Engineer: The target is an enoyl-CoA hydratase/isomerase family protein from Conexibacter sp. W3-3-2.
Target sequence: MFRQVELHPLPVVAAVNGLTIAGGLELALACDFIVASSTARIADGHATYGLFPGAGGAVRLPRRIGTARAKLLLFTGQSRTAVEMEQWGLVDVVADPDALEADVQAICAEIAQRSPVGVRRMKQVVNDQESLPVDRGLRMELDACQIHLGTEDVAEGLAAFNDHRAPKFPGR
Starting nanobody: QVQLQESGGGLVQAGGSLRLSCAASGSISNNYILTWYRQAPGKQREWVATMLPSGRETYASSVEGRFTLSRDNAKNTVYLQMNSLKPEDTAVYYCNLREDYDEYWGQGTQVTVSS
The structures and binding effects discussed here are all computed predictions; none has been measured. The first design carries I33M in CDR1 and R56K in CDR2, numbering straight along the chain. How does it fare?

Analyst: Predicted affinity is much lower, so the starting nanobody remains the template. There, the binder's I33 rests against T39, R41 and T81 of the target, while R56 only grazes target V83. With both replacements, the model finds no placement it can trust, so there are no new contacts to compare. Both are conservative swaps, and the old contacts don't explain so large a drop.

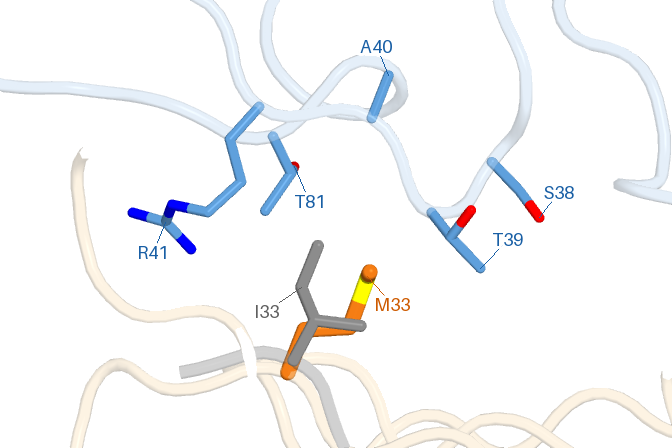
Close-up of I33M, laid onto the earlier design's pose, near target T39, R41 and T81, with the old side chain gray, the new one orange and the target blue. Each close-up shows one of several predicted models, with close polar atoms joined by dashes; the text follows the consensus of the predictions, so the two can differ.

Engineer: Next, two tryptophans: Y32W in CDR1 and R56W in CDR2. Do larger aromatic rings help at these positions?

Analyst: No, predicted affinity is much lower, and the template stands. Neither original residue does much at the interface: Y32 lightly touches target R41, and R56 does the same to V83. The pair again leaves the model without a dependable pose. Added bulk may be hard to fit here, but that is only an inference, and the two replacements can't be separated.

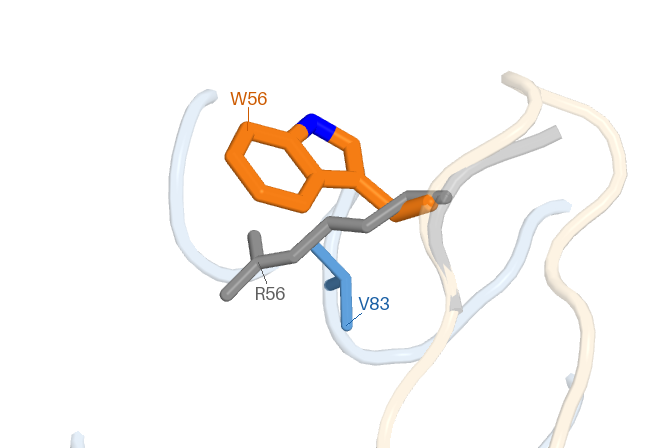
Close-up of R56W, laid onto the earlier design's pose, near target V83.

Engineer: Consider I33F with D100T. The first puts an aromatic ring where I33 meets T39, R41 and T81; the second changes a CDR3 residue whose backbone hydrogen-bonds to target S79.

Analyst: That design also has much lower predicted affinity, and the template is unchanged. No reliable arrangement emerges for F33 or T100. In principle threonine's backbone could still make the S79 bond, so its loss can't be assumed. Phenylalanine's rigid ring may suit the space beside T39 less well than isoleucine, though the pairing leaves that unproven.

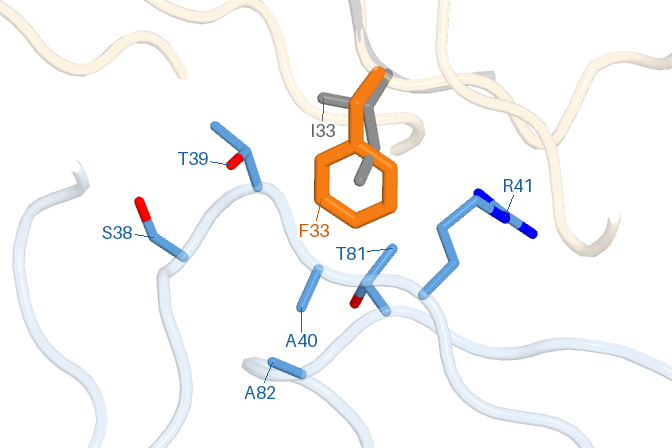
Close-up of I33F, laid onto the earlier design's pose, near target T39, R41 and T81.

Engineer: Now charge: N31D in CDR1 and T58R in CDR2. N31 uses its backbone to hydrogen-bond to target R41, while T58 has no lasting contact with the target.

Analyst: Predicted affinity is higher, and this design becomes the template. D31 keeps the backbone bond and adds a salt bridge to R41. R58 reaches target D96, lying against it and forming a second salt bridge. Opposite charges now face each other at both positions, which probably helps, although the two contributions aren't separated.

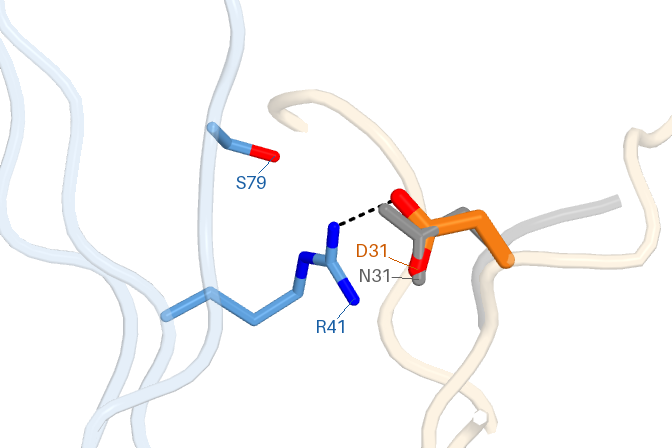
Close-up of N31D near target R41 and S79.

Engineer: On that template, D31I and I33V make the CDR1 pair entirely aliphatic. What happens?

Analyst: Predicted affinity is lower, so D31 and I33 stay. I31 loses both the salt bridge and the backbone hydrogen bond, keeping only a faint touch on target R41. V33 still meets T39 and R41 but no longer reaches T81. An uncharged side chain can't pair with arginine, a likely part of the cost; the shorter valine may add to it.

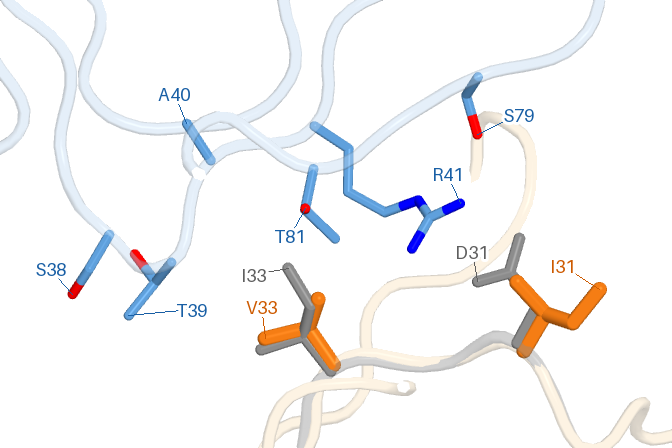
Close-up of D31I and I33V near target T39, R41 and T81.

Engineer: P53S is a single replacement in CDR2, where P53 lies against target T81. Can a small polar residue take over?

Analyst: Not on this template: predicted affinity is lower, and P53 is retained. S53 has no lasting contact with the target, so the T81 contact disappears. Serine is smaller and more polar than proline, which may explain the lost packing. It is a modest contact, however, and may not be the whole story.

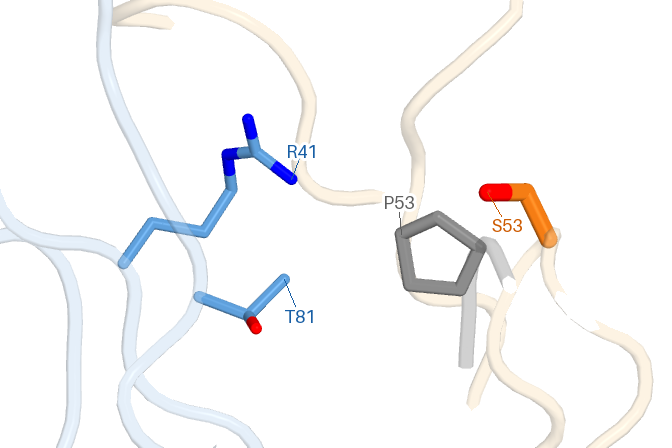
Close-up of P53S near target R41 and T81.

Engineer: Next come Y32H and I33M, neighbors in CDR1. Y32 has only its light touch on target R41, while I33 is well packed.

Analyst: Predicted affinity is much lower, and the template holds. H32 makes no lasting contact. M33 stays against T39 and T81 but leaves R41. The disturbance spreads, too: the D31 salt bridge to R41 vanishes, as does the contact between the binder's L52 and target V83. Losing that charge pair plausibly hurts, but the contacts don't show which replacement disrupts it.

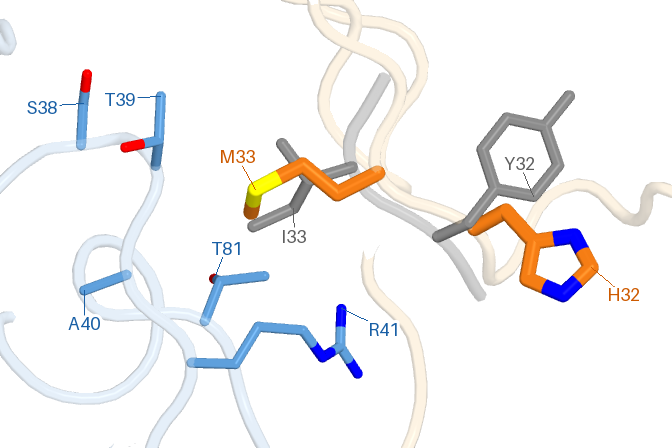
Close-up of Y32H and I33M near target T39, R41 and T81.

Engineer: D31P and L52I change CDR1 and CDR2 together. D31 holds target R41 by salt bridge and backbone hydrogen bond; L52 sits against V83.

Analyst: This design's predicted affinity is much lower, so neither replacement is carried forward. P31 preserves the backbone bond to R41 but, having no charge, not the salt bridge. I52 makes only slight contact with S38 and V83, less than leucine had. Weakened charge pairing and thinner apolar contact could both contribute.

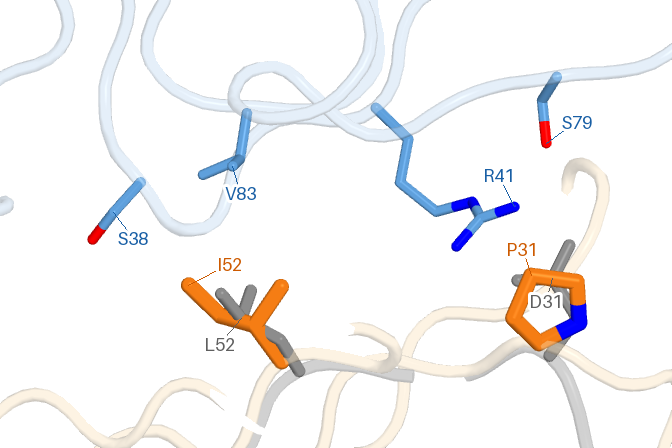
Close-up of D31P and L52I near target R41, S38 and V83.

Engineer: L52Y brings an aromatic ring to CDR2, alongside R98K in CDR3. R98 packs against target G18, L19 and R41 and hydrogen-bonds to T39, both its backbone and its side chain.

Analyst: Predicted affinity is lower, and the template is kept. Y52 itself looks productive: it packs against S38, T81 and V83 and hydrogen-bonds to the S38 backbone. K98 keeps its packing and the T39 backbone bond but loses the one to T39's side chain. Nearby, the binder's I33 and T50 also leave T39. Lysine has fewer hydrogen-bonding groups than arginine, so R98K may offset what Y52 gains.

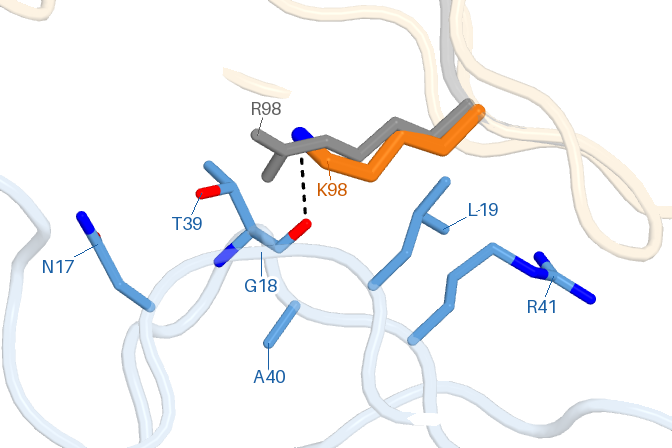
Close-up of R98K near target G18, L19, T39 and R41.

Engineer: Then L52Y with I33M instead, leaving R98 alone?

Analyst: Predicted affinity is higher, and this pair enters the template. M33 packs against target T39 and R41, though not T81. Y52 hydrogen-bonds to the S38 backbone and covers T81 and V83, where L52 had only V83. Tyrosine combines a broad ring with a polar hydroxyl, which seems to suit this mixed surface. Credit still belongs to the pair, since neither replacement is tested alone.

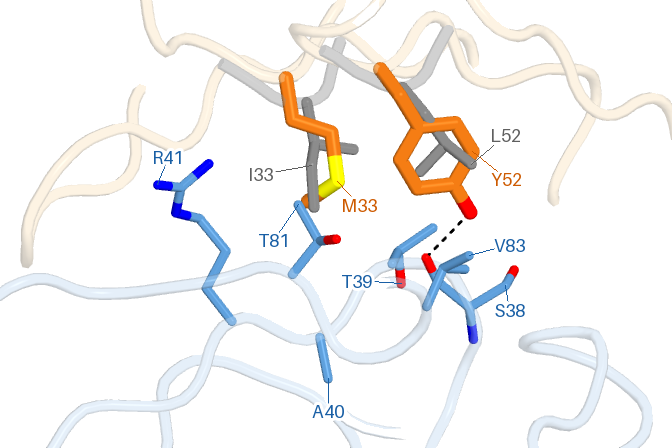
Close-up of I33M and L52Y near target T39, R41, T81, S38 and V83.

Engineer: With the template changed, P53S can be asked again. P53 still lies against target T81. Same answer?

Analyst: No, this time predicted affinity is higher, and S53 joins the template. S53 again has no lasting contact, but Y52 now covers T81, which may make proline's contact dispensable. Elsewhere, the binder's R56 settles against V83 and Y101 against L19, while R98 loses its bond to T39's side chain. D31 also ends up near E84, a like charge. These mixed shifts don't fully explain the gain.

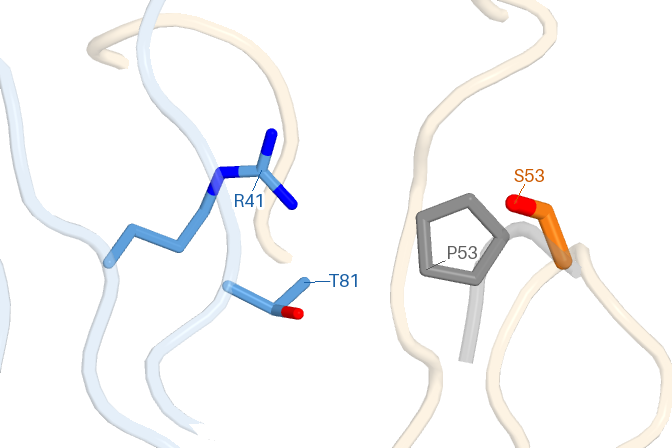
Close-up of P53S near target R41 and T81.

Engineer: D31N and R98Q both remove a charge. D31 has its salt bridge to target R41 but sits near E84; R98 hydrogen-bonds to the T39 backbone and packs on R41.

Analyst: Predicted affinity is essentially unchanged, so the template stays as it is. N31 gives up the salt bridge but bonds to R41 through its backbone and to the S79 backbone through its side chain. It also removes the like charge near E84. Q98 keeps both of arginine's contacts. Polar groups seem able to stand in for charges here, at least as a pair.

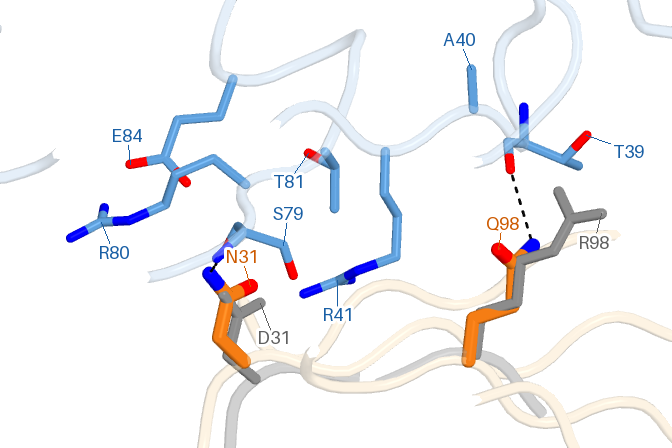
Close-up of D31N and R98Q near target R41, S79, E84 and T39.

Engineer: D31N returns, now with Y52F, which removes only the tyrosine's hydroxyl. How does that compare?

Analyst: Predicted affinity is lower, and Y52 and D31 remain. N31 is well occupied, with a backbone hydrogen bond to target R41 and side-chain bonds to R41 and E84. F52 still packs against T81 and V83 but can't make the bond to the S38 backbone. That missing bond is a reasonable suspect, though D31N may share the blame.

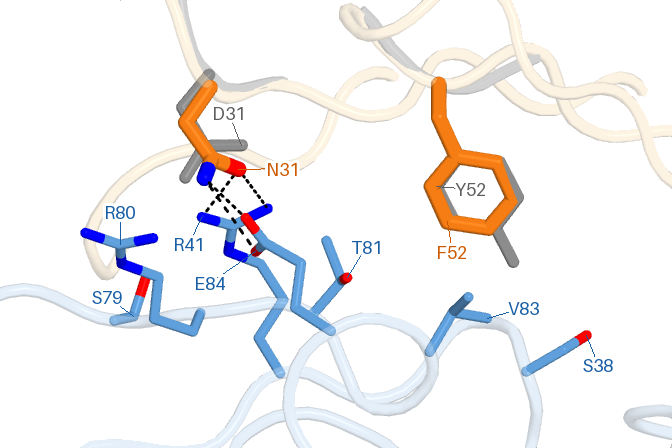
Close-up of D31N and Y52F near target R41, E84, S38 and V83.

Engineer: What about Y52N with R98K? One swaps the ring for a small polar side chain; the other keeps the positive charge in CDR3.

Analyst: Predicted affinity is much lower, and the template is unchanged. N52 loses every lasting contact: the S38 backbone bond and the packing on T81 and V83. K98 holds the T39 backbone bond and R41 and adds G18. Losing the aromatic surface at 52 probably matters, but the binder's R56 also leaves V83 and W47 loses a backbone bond to target D98, so the cause is shared.

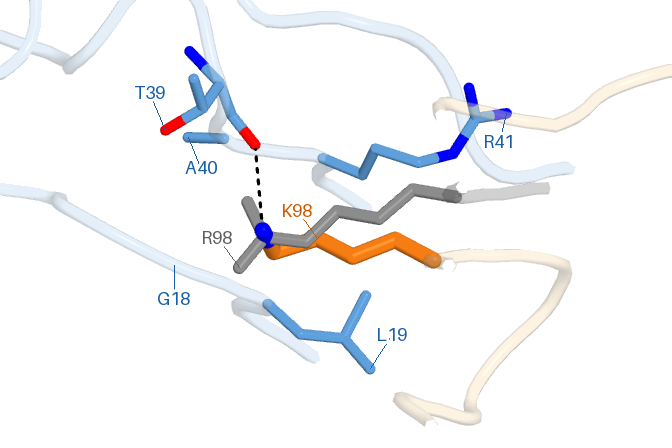
Close-up of R98K near target G18, T39 and R41.

Engineer: M33Q makes the center of CDR1 polar, and E103D shortens an acid in CDR3 that has no lasting target contact. Does M33's packing on T39, R41 and T81 matter?

Analyst: It may: predicted affinity is lower, and M33 stays. Q33 hydrogen-bonds to R41 and to the T39 backbone, but its packing shrinks to R41 alone. D103 just brushes L19. The new polar bonds apparently don't repay the lost apolar contact, if M33Q is the main cause.

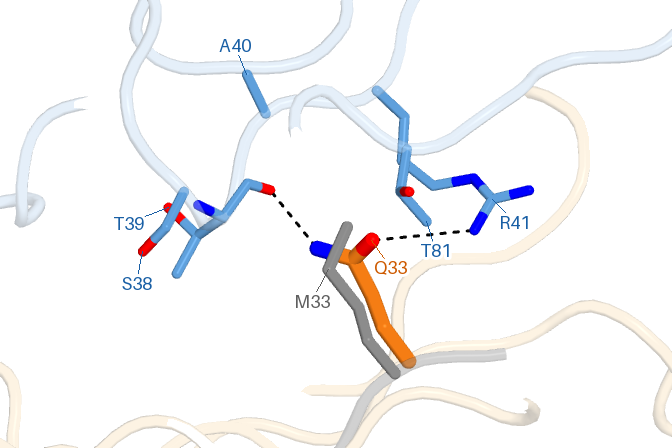
Close-up of M33Q near target T39, R41 and T81.

Engineer: Finally, R98M alone, replacing a charged CDR3 side chain with an apolar one of similar length.

Analyst: Predicted affinity is lower, and R98 is retained. M98 still packs on target R41 but loses the hydrogen bond to the T39 backbone, which its apolar side chain can't replace. Since this is the only replacement, the drop belongs to it, although R56 and Y101 also shift, leaving V83 and L19.

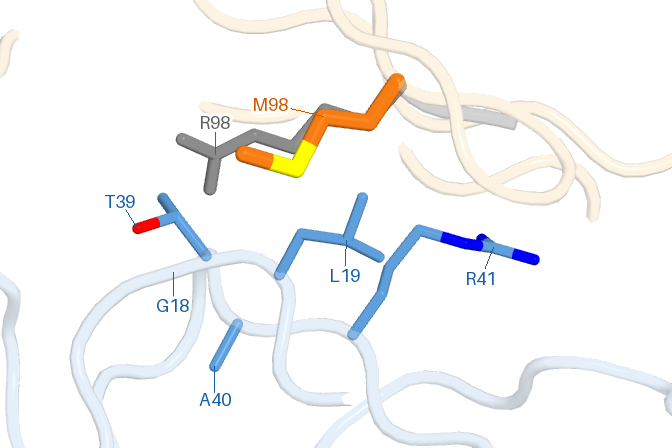
Close-up of R98M near target T39 and R41.

Engineer: Which design is best overall, and what does this target want from a binder?

Analyst: The best is the template from the second P53S test, carrying N31D, I33M, L52Y, P53S and T58R. Its predicted affinity is much higher than the starting nanobody's.
Final sequence: QVQLQESGGGLVQAGGSLRLSCAASGSISNDYMLTWYRQAPGKQREWVATMYSSGRERYASSVEGRFTLSRDNAKNTVYLQMNSLKPEDTAVYYCNLREDYDEYWGQGTQVTVSS

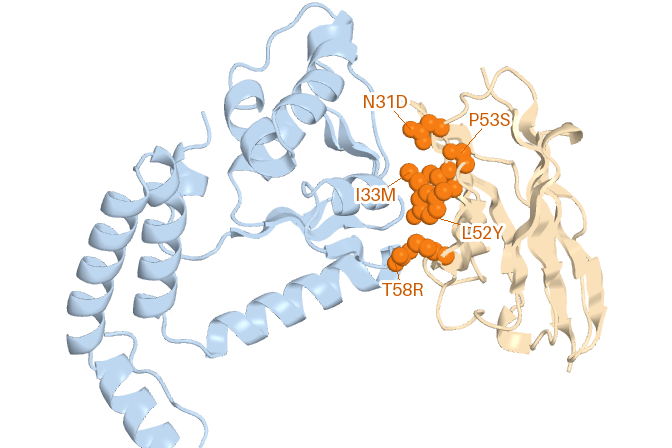
The whole final complex, target pale blue and binder pale orange, with the side chains that differ from the start shown as orange spheres.

The predictions favor an acid or a similar polar residue at 31, facing target R41; the aliphatic replacements there come only in weaker pairs. At 33 they favor a flexible apolar side chain against T39 and R41. Methionine succeeds beside Y52 but not in its two earlier pairings, while valine, phenylalanine and glutamine all appear in weaker designs.

Position 52 wants tyrosine: a ring for T81 and V83, and a hydroxyl for the S38 backbone. With Y52 present, serine is favored at 53; without it, proline is. Arginine at 58 suits D96, though nothing else is tried after it. Position 98 needs a side chain that can hydrogen-bond to the T39 backbone. Arginine serves, glutamine may, methionine doesn't, and lysine appears only in weaker pairs.

Y101, never varied, packs against I21 and T48 and hydrogen-bonds to T48 and the G77 backbone, so keeping it is prudent. The things to avoid are losing charge pairing at 31, losing the ring at 52, and changing Y32 or R56 without testing each alone.